Scientist: The target is a bacterial DUF433 domain-containing protein. Its site combines helices and loops, and the binder is an antibody Fv.

Target sequence: MTTITDIGTLINHNPEIHGGCPIIAGTGVTVRRIAIWYKQGYSAEEIADQISHLTLAQVYAALAYYHANRDQIDADIAAEEAEGDRLEKLHKTQKLS

Starting design: VH: QITLKESGPTLVKPTQTLTLTCTFSGFSLSTDGIGASWIRQPPGKALEWLASIYSNDKKKNNPSLKSRLTVTKDTSKNQVVLTMTNMDPVDTATYYCARIKFDADLVDILYIWGQGTLVTVSS VL: DIQMTQSPSSLSTSVGDRVTITCRASQDIINLLAWYQQKPGKAPKLLIYAASKLQSGVASRFSGSGSGTDFTFTISSLQPEDVATYFCQQSRGGLFTFGQGTKLEIK

The two are predicted to dock like this:
């Protein structure tokens, strides 16, 4: 019997995981994390090799989602980076005082 | 309590096949993002990674030993099995199994190790 | 195949001293490096992962730094219970290699 995967089912949203941001279905891996690796120059194959519990199909689905929703995911990446910078500066100010 | 225990023969003759079993207690091998590795350490020498298997049945072998190694899992028994062919005295080592998980930065972590089992390869 | 070169191979120092151990990778491994402590007859214990992150339950005197190919492990103030062999391990591409270890003793 041939099983056909609906590619759309590989990415979903779960309000209880990462605030409902897009994830690879059945995992806690966000599209944002995959996009960050991709933007650093890593191929889908290299990403799947590094994140060994993911299949290549899952990585490509995340990348397809990213390219279809690039503005939103890039904004999410920037927001995460800015929040991390804000918290780091707050921590350093507390240590110096 | 999560524990791993290696079991199998402690003495093997050259050219024989070694089969080792790692049994997980207190945790399921079917959990997403989880894997198991086999690592060995010859007496007084560095650690050497052998093979890994993940919850999705994806497998990785040390390229230098690839033709000699088979790793499989049996989720119903919560076990991972290593088979290593054509044993030689240089393969004498303590064999460990270890649990892999990923952290938020997607880094493989060997965070829980079994106590190890010494396998001696001798005529 | 990514080689890990660890130095020094052994180190003898006093309680309270700062200890520094280095690892060099033959290729860029980003921050995909872990540090382990191994006491005689025991399995390794994970101390540091992702080059600089402290594993849960590990004392704050242990730290790590570096990225790319050059990495440093530090014990800020050596304690008697820290006598052990320390190993680095890279995990790029899901293929692991270990440094040859540093045996730490108290004189």

How do the two meet?

Colleague: All structures and effects on binding here are a model's predictions, presumably reasonable but not measured. HC and LC mark the binder's heavy and light chains, each numbered sequentially. CDR-H2 lies along target Ala48 to Leu54, and CDR-H3 covers target Ile51 and His53. The light chain meets target Trp37, Tyr42 and Gln50.

Scientist: Is the HC N56T mutant a stronger binder?

Colleague: No, it's predicted to be weaker. HC Asn56, in CDR-H2, rests against target His53 and hydrogen-bonds to its backbone. With threonine, the binder has no reliable placement. The shorter, branched side chain probably cannot reproduce the amide's bond. The start remains the running best.

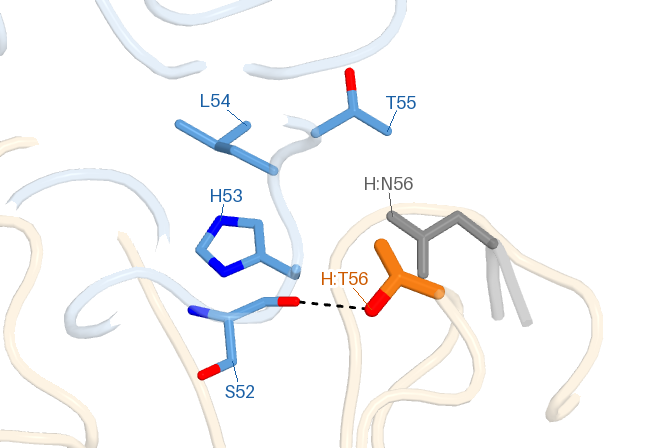
HC N56T beside target Ser52, His53 and Leu54, with the old side chain gray, the new one orange and target residues blue. In every panel, a dashed line is a polar contact in that particular model; the text counts only contacts that most of the models share.

Scientist: What is the effect of HC K60R/LC G94R on affinity?

Colleague: Predicted affinity decreases. HC Lys60, in CDR-H2, hydrogen-bonds to target Ser52 and the backbone of target Asp49, while LC Gly94, in CDR-L3, grazes the same stretch. The mutant's pose is uncertain. Two bulky arginines may crowd that spot, and neither is kept.

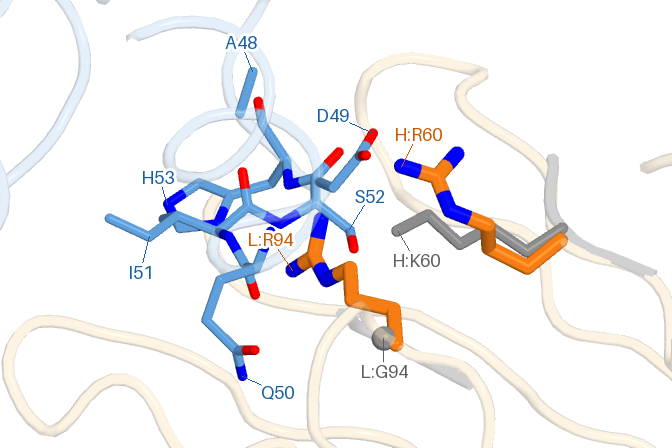
HC K60R/LC G94R laid onto the earlier design's pose, near target Asp49, Gln50 and Ser52.

Scientist: What does HC D32K/LC G93I do to the interaction?

Colleague: It loosens the modelled interaction. HC Asp32, in CDR-H1, sits against target Thr27, and the backbone of LC Gly93, in CDR-L3, hydrogen-bonds to target Gln50. No dependable arrangement emerges for the mutant. Either the charge reversal or the stiffening of a glycine position could be responsible.

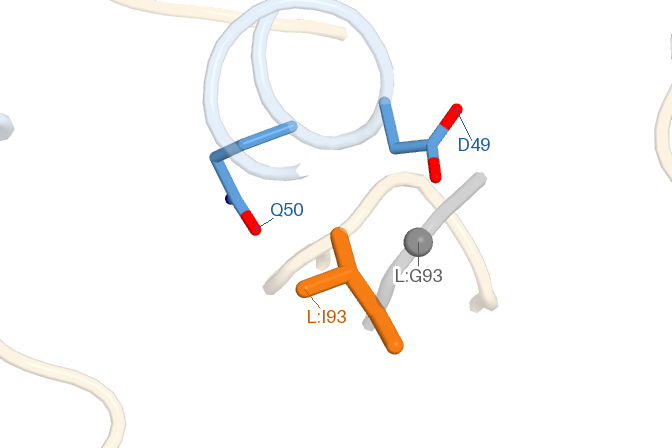
LC G93I beside target Asp49 and Gln50.

Scientist: Does HC K58W/LC G93K lose affinity?

Colleague: Yes, a loss is predicted. HC Lys58, in CDR-H2, lies against target Ser52 and bonds to the backbones of target Ala48 and Leu54. Tryptophan is unlikely to bridge those carbonyls as an ammonium group can, and replacing LC Gly93 may disturb its bond to target Gln50. The new contacts are unresolved, and the start stays.

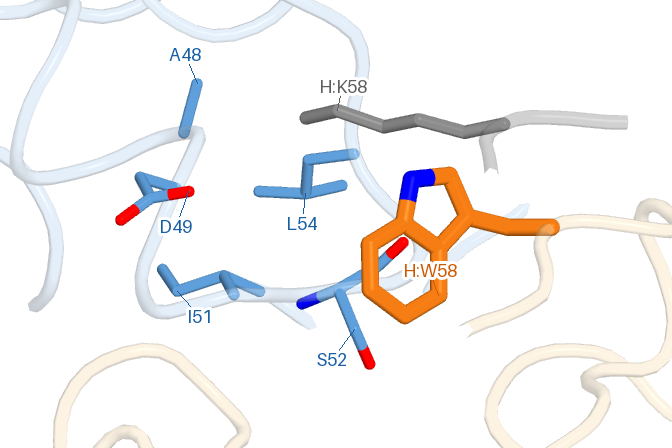
HC K58W near target Ala48, Ser52 and Leu54.

Scientist: Is HC F102Q/LC I30R a stronger binder?

Colleague: Yes, it's predicted to be stronger. In CDR-L1, LC Ile30 leans on target Trp37 and Tyr42. Arginine gives up the first contact but keeps the second, and its long, polar side chain suits new hydrogen bonds to target Tyr42 and the backbone of target Gln40. In CDR-H3, HC Gln102 only brushes target Ile51 and His53, which phenylalanine covers.

Elsewhere, HC Ile34 meets target His53, HC Asn56 bonds to the backbone of target Ser52, and the HC Asp105 backbone bonds to target Trp37, while LC Arg92 loses its bond to target Tyr42. LC Arg30 seems the likelier source of the gain, though it isn't isolated. Both substitutions enter the running best.

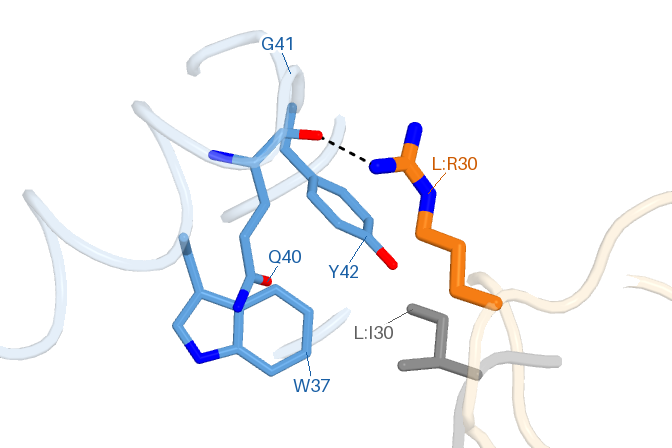
LC I30R among target Trp37, Gln40 and Tyr42.

Scientist: How does HC N56H/K60F affect affinity?

Colleague: Computed affinity decreases sharply. HC Asn56 and Lys60 together hydrogen-bond to target Asp49, Ser52 and His53, and the mutant cannot be placed with confidence. Histidine has a different bonding geometry and the phenylalanine ring has no donor, so that network probably suffers. The pair is dropped.

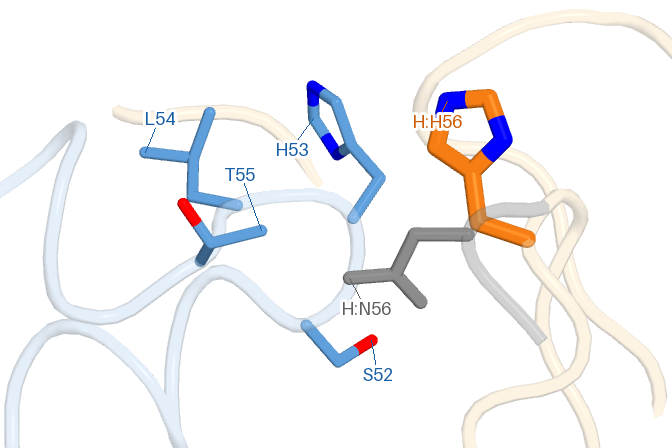
HC N56H beside target Ser52, His53 and Leu54.

Scientist: Tell me what HC K60Y/LC S91A does to the interaction.

Colleague: It loosens it greatly in the prediction, leaving no trustworthy pose. LC Ser91, in CDR-L3, bonds to target Gln50 through its backbone, which alanine could also do. That makes me suspect the tyrosine, whose rigid ring may miss the bonds HC Lys60 makes to target Asp49 and Ser52. Neither is carried forward.

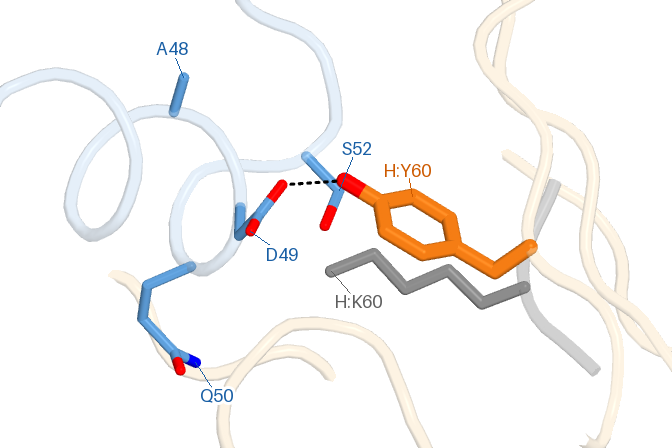
HC K60Y near target Asp49, Gln50 and Ser52.

Scientist: Does HC S55A/N56D lose affinity?

Colleague: Yes, a large loss is expected. In CDR-H2, HC Ser55 only skims target His53, whereas HC Asn56 bonds to the backbones of target Ser52 and His53. Aspartate keeps the shape but swaps a donor for a negative charge, plausibly a poor match for backbone carbonyls. The mutant's placement is too uncertain to confirm that, and the running best stands.

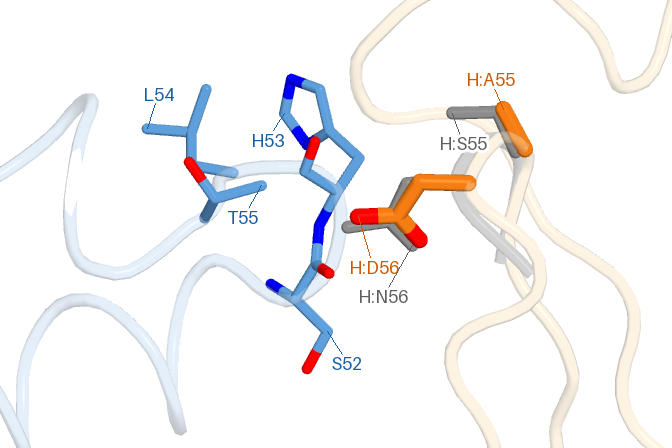
HC S55A/N56D laid onto the earlier design's pose, near target Ser52 and His53.

Scientist: Does HC Q102F/A104M bind more strongly?

Colleague: Yes, stronger binding is predicted. Restoring HC Phe102 turns a glancing touch into close packing against target Ile51 and His53, both good partners for an aromatic ring. HC position 104, also in CDR-H3, hardly reaches target Arg33 with either side chain. The contacts point to phenylalanine, without excluding help from methionine. This becomes the running best.

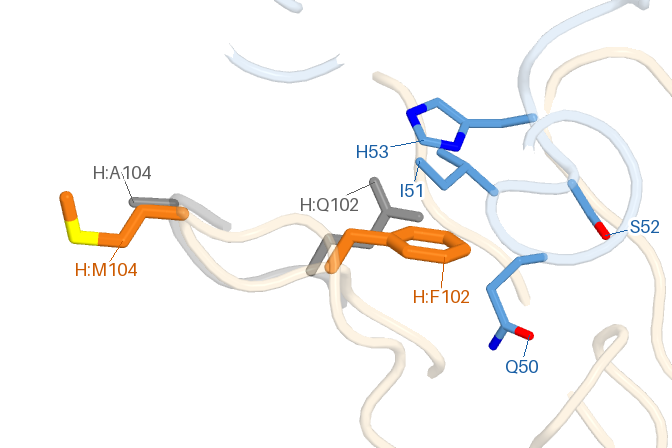
HC Q102F/A104M with target Ile51, Ser52 and His53.

Scientist: Evaluate the effect of HC Y54L/LC G93S on affinity.

Colleague: Predicted affinity falls steeply. HC Tyr54, in CDR-H2, lies against target Ser52 and His53, and LC Gly93 supplies its backbone bond to target Gln50. The mutant has no well-defined pose. Leucine may be a poor substitute for a flat ring, or even serine may constrain CDR-L3 too much. Both are set aside.

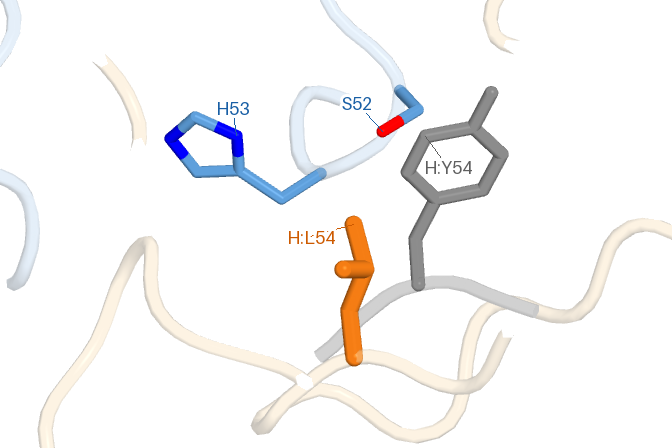
HC Y54L beside target Ser52 and His53.

Scientist: What does HC L106V/V107W do to the interaction?

Colleague: It loosens the computed interaction considerably. In CDR-H3, HC Leu106 nestles among target Val29, Arg33, Trp37 and Ile51, while the shorter valine makes no lasting contact. HC Val107 only grazes target Trp37, and tryptophan there presses against target Trp37, Gln50 and Ile51. That added surface apparently cannot replace leucine in its largely hydrophobic patch, or it displaces the loop. The running best is unchanged.

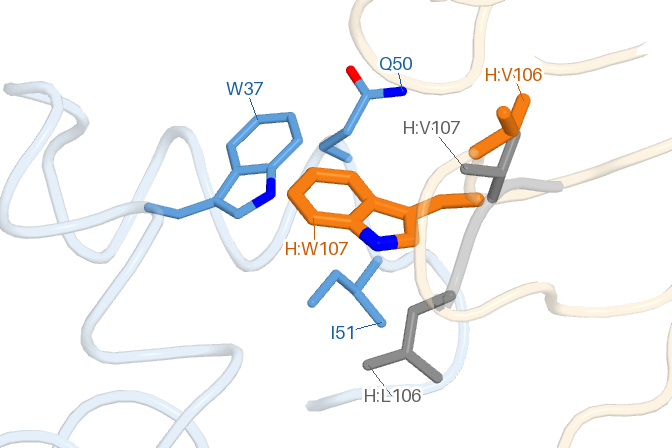
HC L106V/V107W, with the old binder laid onto the new pose, near target Trp37, Gln50 and Ile51.

Scientist: Does HC F102M/LC R30T lose affinity?

Colleague: Yes, much predicted affinity is lost. HC Met102 still covers target Ile51 and His53, but LC Thr30 lacks arginine's bond to the backbone of target Gln40 and scarcely meets target Tyr42. Shorter reach is the visible explanation, although flexible methionine may also pack less well than a ring. Neither is kept.

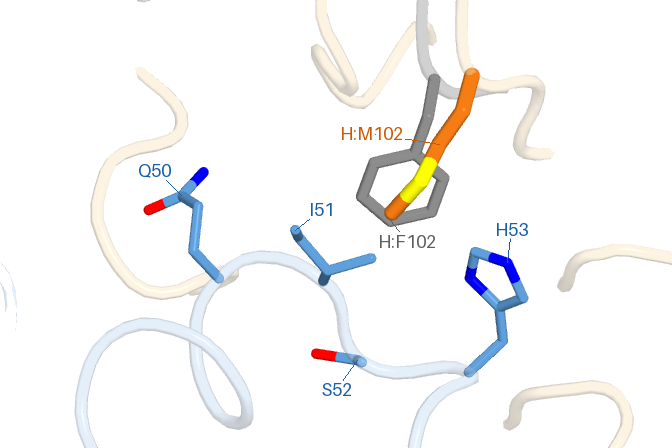
HC F102M near target Ile51 and His53.

Scientist: Is HC F102Q/L106T a stronger binder?

Colleague: No, it's predicted to be far weaker. HC Gln102 stays against target Ile51 and hydrogen-bonds to target His53, but HC Thr106 holds none of leucine's contacts. HC Asn56 also loses its bond to the backbone of target Ser52. A polar bond seems poor compensation for so much hydrophobic packing, and the mutant is dropped.

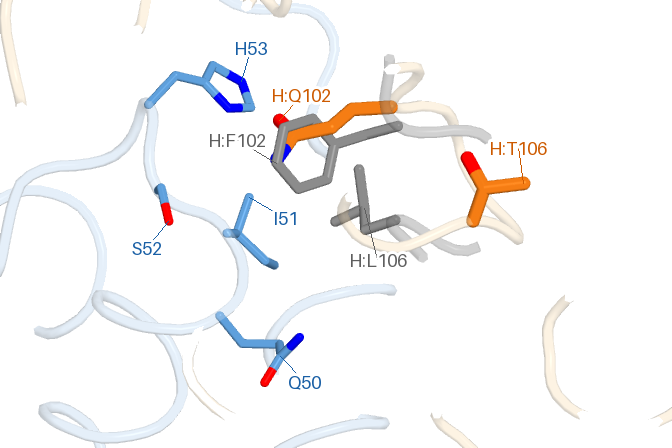
HC F102Q/L106T, with the old binder laid onto the new pose, near target Ile51 and His53.

Scientist: How does affinity respond to HC F102D/LC R30L?

Colleague: Modelled affinity decreases greatly, and no convincing pose remains. Aspartate would put a charge where HC Phe102 covers target Ile51 and His53, and leucine's side chain cannot bond to target Gln40 as LC Arg30 does. Either could be costly, so the running best stays.

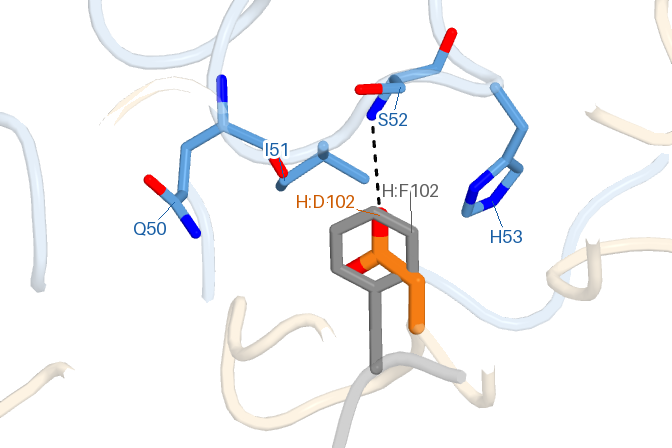
HC F102D near target Ile51 and His53.

Scientist: Say what HC Y111D does to the interaction.

Colleague: It tightens the predicted interaction. Neither tyrosine nor aspartate at this CDR-H3 position keeps in touch with the target, so the contacts don't explain the gain. An effect on loop shape or overall charge is possible. The substitution joins the running best.

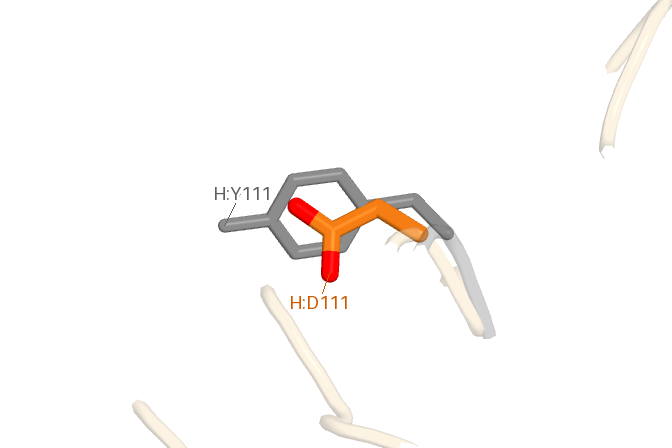
HC Y111D, with no target residue close enough to be drawn.

Scientist: Does HC Y54I/LC G94S lose affinity?

Colleague: Yes, the predicted loss is large. HC Ile54 still lies against target Ser52 and His53, and LC Ser94 bonds to the backbone of target Gln50, which glycine only brushes. HC Lys60 gains a salt bridge with target Asp49 but loses its bond to target Ser52, and the HC Met104 backbone loses one to target Arg33. These mixed changes don't readily explain such a drop. Neither substitution is retained.

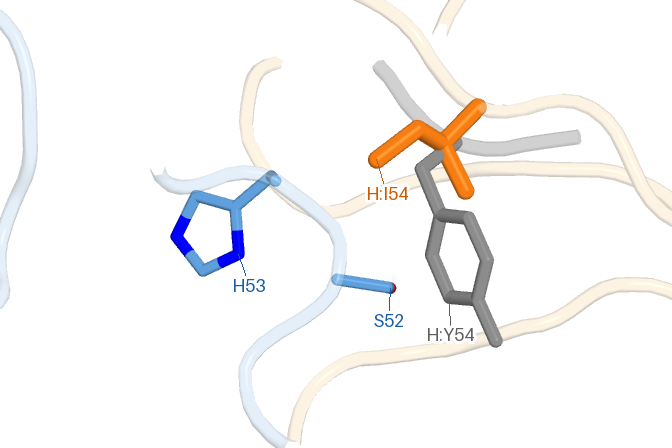
HC Y54I beside target Ser52 and His53.

Scientist: Which design is best overall?

Colleague: The one carrying HC A104M/Y111D and LC I30R, with HC Phe102 as in the start. It is predicted to bind far better than the starting design, with moderate confidence in the interface.

Final design: VH: QITLKESGPTLVKPTQTLTLTCTFSGFSLSTDGIGASWIRQPPGKALEWLASIYSNDKKKNNPSLKSRLTVTKDTSKNQVVLTMTNMDPVDTATYYCARIKFDMDLVDILDIWGQGTLVTVSS VL: DIQMTQSPSSLSTSVGDRVTITCRASQDIRNLLAWYQQKPGKAPKLLIYAASKLQSGVASRFSGSGSGTDFTFTISSLQPEDVATYFCQQSRGGLFTFGQGTKLEIK

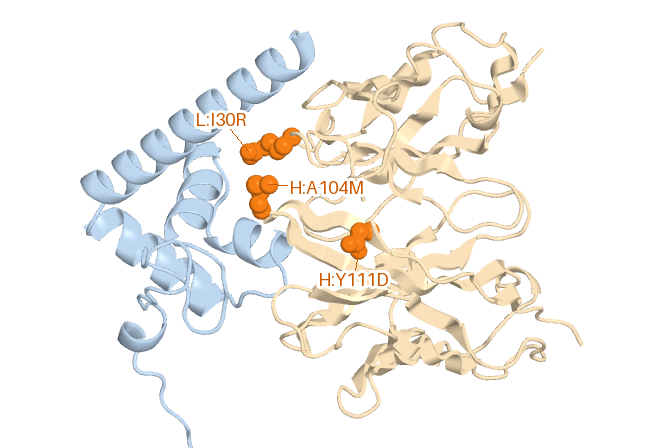
The whole final complex, with the target pale blue, the binder pale orange and side chains that differ from the start as orange spheres.

Scientist: What does this target want from a binder?

Colleague: The predictions favor hydrogen-bond donors along its exposed backbone: HC Asn56, Lys58 and Lys60 facing target Ala48 to Leu54, and a long donor, LC Arg30, reaching target Gln40 beside Tyr42. They favor aromatic rings at HC Tyr54 and Phe102 around target His53, and HC Leu106 in the patch by target Trp37 and Ile51. In CDR-L3 they favor keeping LC Gly93 and Gly94, with backbone bonds from LC Ser91 and Gly93 to target Gln50. Salt bridges from HC Asp105 to target Arg33 and LC Arg92 to target Glu46 add to the modelled interface, and HC Asp111 is preferred to tyrosine without steady contact.

They disfavor replacing the CDR-H2 donors, enlarging those glycines, or shortening HC Leu106 or LC Arg30. Only HC N56T and HC Y111D appear alone, so the other preferences are inferred from paired substitutions.